Student: The target is a flavodoxin-like domain-containing protein from Herpetosiphon: MIAVYHLNAGSTGIEVRILAEAIRSARNLTWAATPAHADIFVLTGPIPLLLRPALMNVWRDFIVDRAPLIALGRASIDGHPFGRGGLAELPEIQVAAKIDGDPPTVTAIQAGIVQALNARTAKH

The starting antibody Fv, numbered sequentially along each chain, is: VH: QVQLKQSGPGLVQPGGSLSITCTVSGFSLTDYDVHWVRQSPGKGLEWLGVIFKTGITDYNTPFTSRLSINKDNSKSQVFFKMNSLQSNDTAIYYCARNGDGDEKYIAYWGQGTLVTVSA VL: DIQMTQSPVILSVSPGERVSFSCRASQSIDDSLHWYQQRTNGSPRLLIKYATELESGIPSRFSGSGSGTDFTLSINSVESEDIADYYCQQMFILPRTFGAGTKLELK

Predicted structure:
Amino acid sequence: MIAVYHLNAGSTGIEVRILAEAIRSARNLTWAATPAHADIFVLTGPIPLLLRPALMNVWRDFIVDRAPLIALGRASIDGHPFGRGGLAELPEIQVAAKIDGDPPTVTAIQAGIVQALNARTAKH
Amino acid sequence: QVQLKQSGPGLVQPGGSLSITCTVSGFSLTDYDVHWVRQSPGKGLEWLGVIFKTGITDYNTPFTSRLSINKDNSKSQVFFKMNSLQSNDTAIYYCARNGDGDEKYIAYWGQGTLVTVSA
Amino acid sequence: DIQMTQSPVILSVSPGERVSFSCRASQSIDDSLHWYQQRTNGSPRLLIKYATELESGIPSRFSGSGSGTDFTLSINSVESEDIADYYCQQMFILPRTFGAGTKLELK
């Protein structure tokens, strides 16, 4: 089983529900109970300023050099539609895959997870 | 007594639209996903898409621009609509349900609907 | 997309013979391989789920084996009612995909 941890950085809409279907509909995917148990991280939302310190702590403590991170949806990539925000303002954070769409499809999410896992190198 | 019963066969003109109603019994559409699969001489069995128990849909890439799946949980009906049919869309179309408890296999199939696209 | 390759295209056997159907996935799908039987004018019928688990009501002469990329359906003593097309299908990931099928016929 591949444990997925959802980093919700301000998304409450349809893309959160679509992510849930992508996890449920895949044979080998499940939710991680904690960031420490995650095999892969999925970020949604525009990353409001108040959430940035918590995101940076998770990145440094659990993700960097340990697990792939996927950016899901345009908001998490560049802060759309606000003209700023998202990972574009956090250059230290590097993603293994970006899943575009408004909203992204269940198929695209699963494809992005496979891509990110295939790009994973021997960190253990 | 799980059953999926499909509306009858269709003859469609090139460029026309296809509508199939899948009426289910023996289970609730709020508890199961419904898949659509077609079978043609050229492509064999081909997965077209799904409507999940939550109402979210997902379509196979070649069909995303012309396929729409909807449902009415209270009527136990799933509605399949495909636009812009051409001769290579001639096929038997099936609705189908997954196994119990979110199992990742198709357990029950409708009887199929033959759709012929004539020139 | 995951490609499912079935072989052979046609199997011709006599009643009572053992027969095996091959299905190969283009990447690992763990155990998420399912086998279906389709008789003439019928809908597909689930035979084997998760590569090896016999569906309720399916005769014990049917069995499945394999994991990862290489899978086999076997009938240990073919009966006339087994004349059908046989399909493998993966549900490991979307989109769901089927093999092209193997036709079983009697000599």

Tutor: All structures and effects on binding here are computed predictions, not measurements.

Student: What happens with L:Tyr50Trp in CDR-L2 and L:Pro95Ala in CDR-L3?

Tutor: The pair performs about level with the starting design in silico, so the start remains the incumbent. Either aromatic ring rests against target Arg27, and either residue at L:95 only grazes target Thr107. A few neighbouring contacts drop away, including the backbone hydrogen bond between L:Phe92 and Arg27, at no evident net cost.

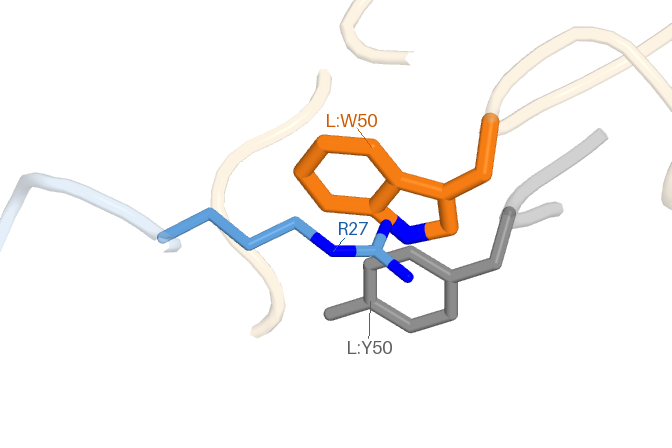
L:Tyr50Trp beside Arg27, with the old side chain in gray, the new one in orange and target residues in blue. Throughout, dashed lines are the polar contacts of just the one model drawn; some don't hold up in repeat predictions, and the text doesn't count them.

Student: How about H:Asp58Asn in CDR-H2 with L:Ser32Asn in CDR-L1?

Tutor: This variant underperforms badly in silico, and no reliable complex emerges. H:Asp58 hydrogen-bonds to target Thr107 and the backbone of Val106 and Thr107, while L:Ser32 touches Arg27. An amide may be a poorer acceptor than the carboxylate, or Asn may crowd L:32; this round cannot separate the two.

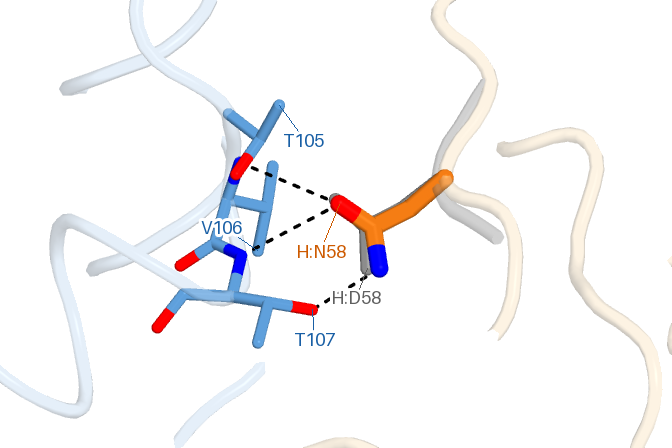
H:Asp58Asn with target Thr105, Val106 and Thr107.

Student: And H:Lys53Asp, in CDR-H2?

Tutor: In silico it underperforms the incumbent by a wide margin. H:Lys53 lies against target Arg24 despite their like charges, yet reversing the charge leaves the binding pose uncertain. Perhaps the long lysine chain provides packing that Asp cannot, or a new acid sits poorly near target Glu21.

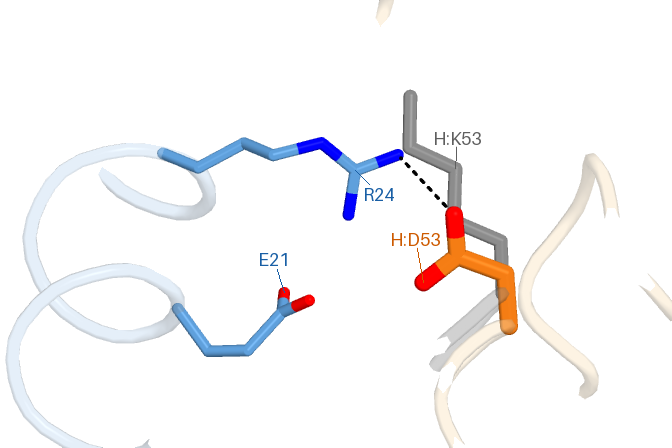
H:Lys53Asp with target Glu21 and Arg24.

Student: What does H:Phe52Met do in the same loop?

Tutor: It heavily underperforms in silico. The ring of H:Phe52 nestles against target Glu21, Ser25 and Val106, spanning two helices. Methionine is also hydrophobic but gives no dependable pose, suggesting that the broad, rigid ring matters.

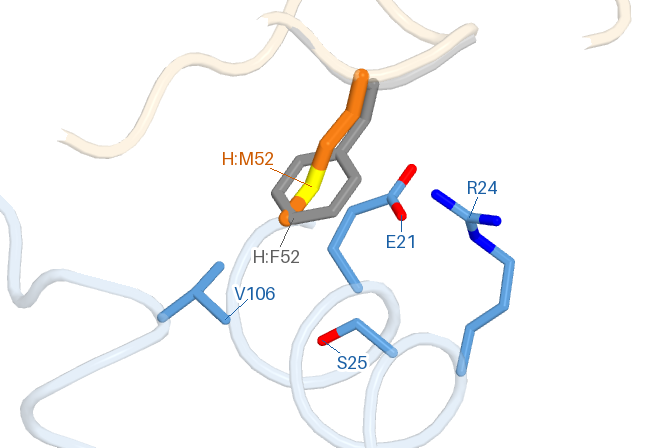
H:Phe52Met with target Glu21, Arg24, Ser25 and Val106.

Student: And H:Phe52Lys?

Tutor: Lysine underperforms severely in silico too, with no trustworthy placement on the target. It could in principle pair with Glu21, but it likely forfeits the ring's packing and brings a charge toward nonpolar Val106.

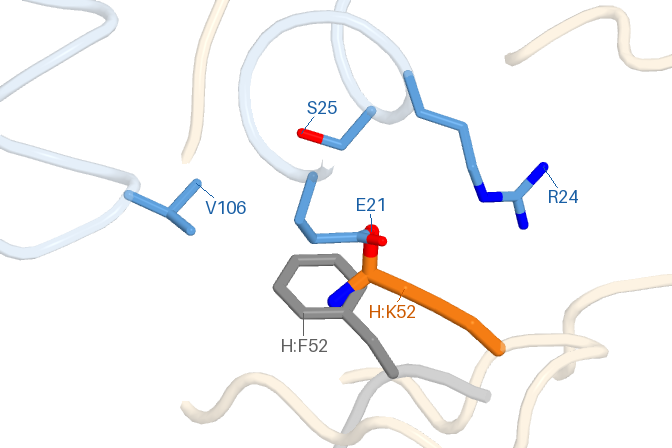
H:Phe52Lys with target Glu21, Arg24, Ser25 and Val106.

Student: How does L:Leu94Arg fare in CDR-L3?

Tutor: It underperforms by a long way in silico. L:Leu94 tucks against target Val106, Thr107 and Gln110, with its backbone hydrogen-bonded to Gln110. Arginine yields no credible complex, probably because this patch suits a compact, nonpolar side chain.

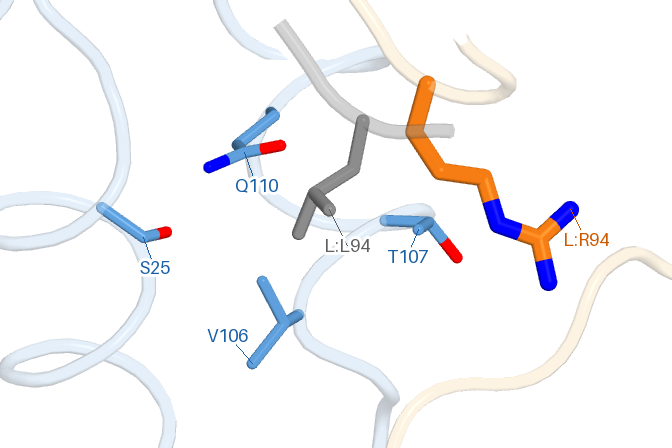
L:Leu94Arg with target Ser25, Val106, Thr107 and Gln110.

Student: What about H:Glu103Pro in CDR-H3?

Tutor: It outperforms the incumbent in silico and takes its place. H:Glu103 has no consistent target contact, whereas proline leans on target Arg24. Meanwhile H:Asp102 loses its salt bridge and packing with Arg24, and H:Lys104 loses its hydrogen bond to that residue's backbone. The new packing, perhaps with a stiffer loop, appears to outweigh those losses.

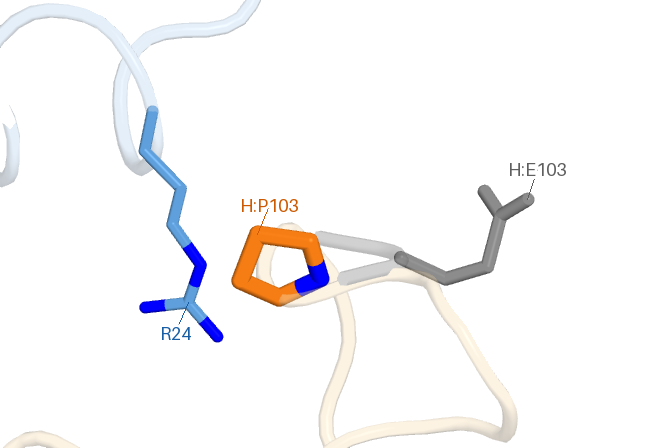
H:Glu103Pro beside target Arg24, with the old binder laid onto the new pose.

Student: On that background, what do H:Thr54Ser in CDR-H2 and L:Ile93Leu in CDR-L3 do?

Tutor: Together they outperform the incumbent in silico, and both are carried forward. Serine keeps threonine's hydrogen bond to target Glu21, and its backbone bonds to Arg17, restoring a contact from the starting design. Nearby H:Ile56 regains its packing against Glu21. Leucine at L:93 meets Gln110 as isoleucine does. CDR-H2 may be seated better, but neither edit can be credited alone.

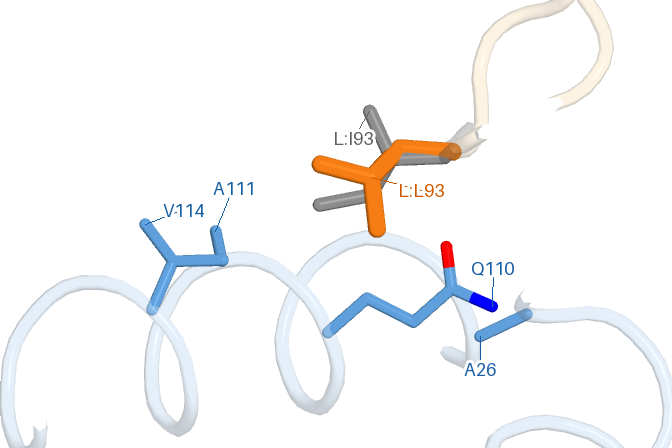
L:Ile93Leu with target Ala26, Gln110, Ala111 and Val114.

Student: What is the result of L:Ser32Gln?

Tutor: It underperforms drastically in silico, leaving the complex unresolved. Little L:Ser32 sits against target Arg27, which L:Asp31, L:Tyr50 and L:Phe92 also surround. There may be no room for a longer side chain, which would fit the earlier Asn variant too.

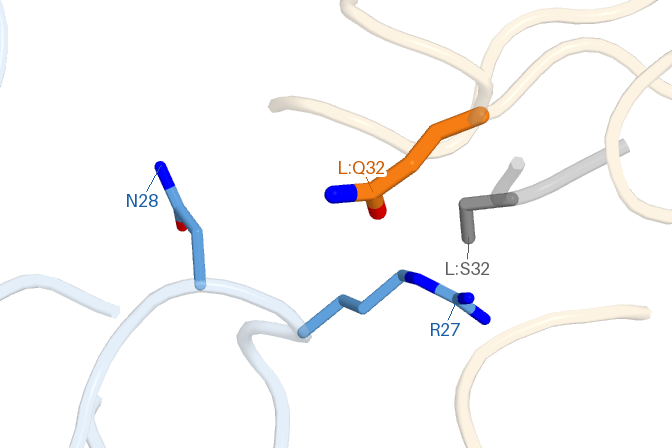
L:Ser32Gln with target Arg27 and Asn28.

Student: And H:Ser54Leu?

Tutor: Leucine underperforms the incumbent in silico. The hydrogen bonds to target Glu21 and Arg17 vanish, and the new side chain merely brushes Glu21. Farther off, L:Phe92 loses its backbone bond to Arg27, and L:Leu94 its packing against Gln110. Since Ser and Thr both bond to Glu21, a small hydroxyl-bearing residue seems to suit this spot.

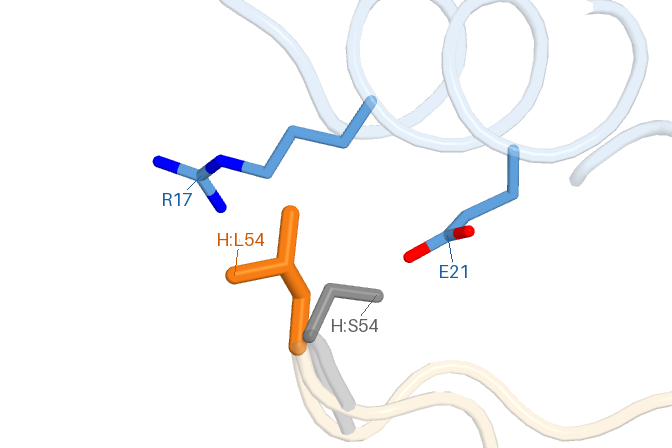
H:Ser54Leu with target Arg17 and Glu21.

Student: How do L:Tyr50Leu and L:Leu94Tyr fare together?

Tutor: In silico, the combination underperforms. L:Leu50 still touches target Arg27, and L:Tyr94 still covers Val106, Thr107 and Gln110, but its backbone bond to Gln110 is gone. H:Asp58 loses its bond to the Val106 backbone, and H:Phe52 and H:Lys104 slip off Ser25 as H:Pro103 reaches it. Bulky tyrosine may shift the interface, though losing the ring at L:50 could also contribute.

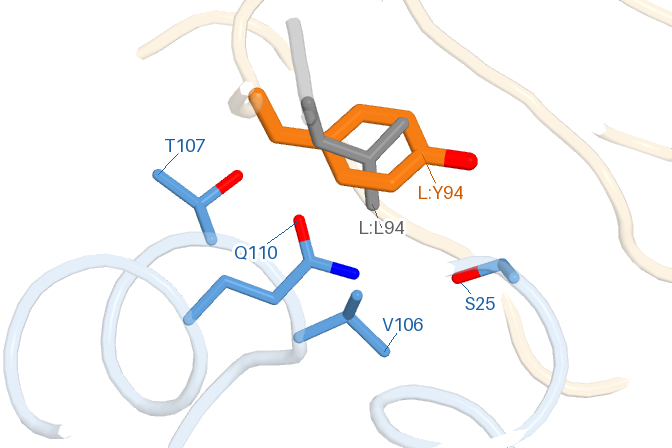
L:Leu94Tyr with target Ser25, Val106, Thr107 and Gln110.

Student: What about L:Ser32Pro?

Tutor: It underperforms in silico, though less than glutamine does. Proline keeps serine's contact with target Arg27, but the backbone hydrogen bond between L:Phe92 and Arg27 disappears. That bond also goes in the first round with no net penalty, so the contacts do not fully explain this result.

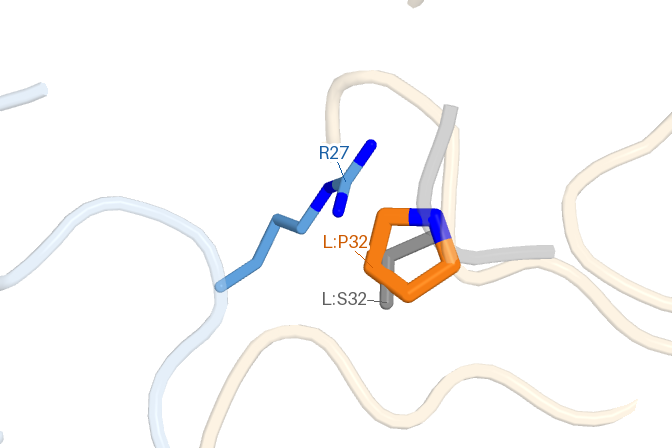
L:Ser32Pro beside target Arg27.

Student: And H:Lys104Leu, in CDR-H3?

Tutor: This edit outperforms the incumbent in silico and is kept. Lysine contacts target Ser25 and Arg27; leucine holds both and adds Ala26. A branched, nonpolar side chain plausibly fits this helix end more snugly, and it removes a positive charge near Arg24 and Arg27.

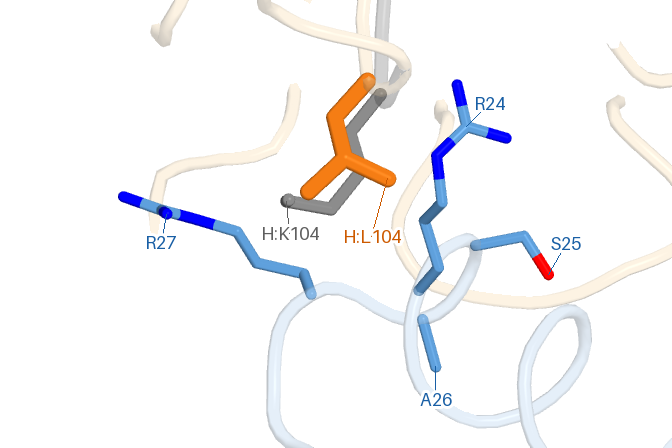
H:Lys104Leu with target Arg24, Ser25, Ala26 and Arg27.

Student: What happens with H:Phe52Leu plus H:Leu104Glu?

Tutor: The pair underperforms sharply in silico, with no convincing docked arrangement. It replaces both the ring against target Glu21, Ser25 and Val106 and the leucine against Ser25, Ala26 and Arg27. The earlier H:52 edits make the missing ring a likely cause, so glutamate's own effect stays unknown.

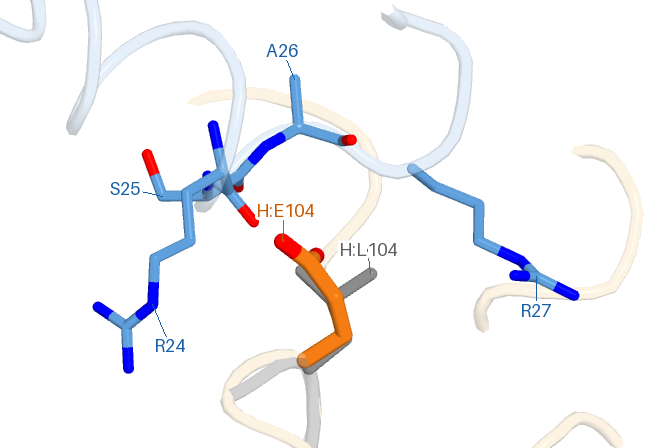
H:Leu104Glu with target Arg24, Ser25, Ala26 and Arg27, with the variant laid onto the earlier design's pose.

Student: Which design is best overall?

Tutor: The one carrying H:Thr54Ser, H:Glu103Pro, H:Lys104Leu and L:Ile93Leu. It far outperforms the start in silico, and its interface is confidently predicted. Its sequence is: VH: QVQLKQSGPGLVQPGGSLSITCTVSGFSLTDYDVHWVRQSPGKGLEWLGVIFKSGITDYNTPFTSRLSINKDNSKSQVFFKMNSLQSNDTAIYYCARNGDGDPLYIAYWGQGTLVTVSA VL: DIQMTQSPVILSVSPGERVSFSCRASQSIDDSLHWYQQRTNGSPRLLIKYATELESGIPSRFSGSGSGTDFTLSINSVESEDIADYYCQQMFLLPRTFGAGTKLELK

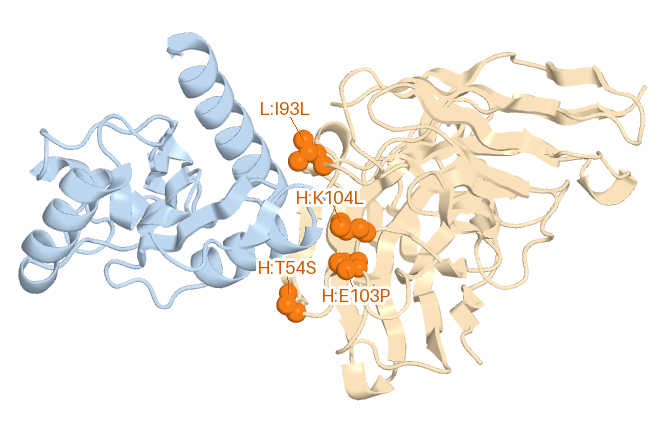
The whole final complex, with the target in pale blue, the binder in pale orange and side chains that differ from the start as orange spheres.

Student: So what does this target want from a binder?

Tutor: The predictions favor close packing along the target's Arg17 to Asn28 stretch and its Val106 to Gln110 patch. That means the aromatic ring of H:Phe52 between them, a small hydroxyl at H:54 for Glu21, and compact, nonpolar L:Leu94 against Val106, Thr107 and Gln110. In CDR-H3 they favor proline at H:103 against Arg24 and leucine at H:104 against Ser25 to Arg27. Serine at L:32 and lysine at H:53 are worth keeping.

The modelled interface also uses salt bridges from H:Asp33 to Arg24 and from L:Asp31 to Arg27, plus the hydrogen bonds of H:Asp58, though no round tests these alone.

The predictions argue against removing the H:52 ring, placing leucine at H:54 or arginine at L:94, and enlarging or rigidifying L:32. They also warn against choosing by charge alone: Asp at H:53 and Lys at H:52 both look complementary to nearby target residues, yet both greatly underperform in silico.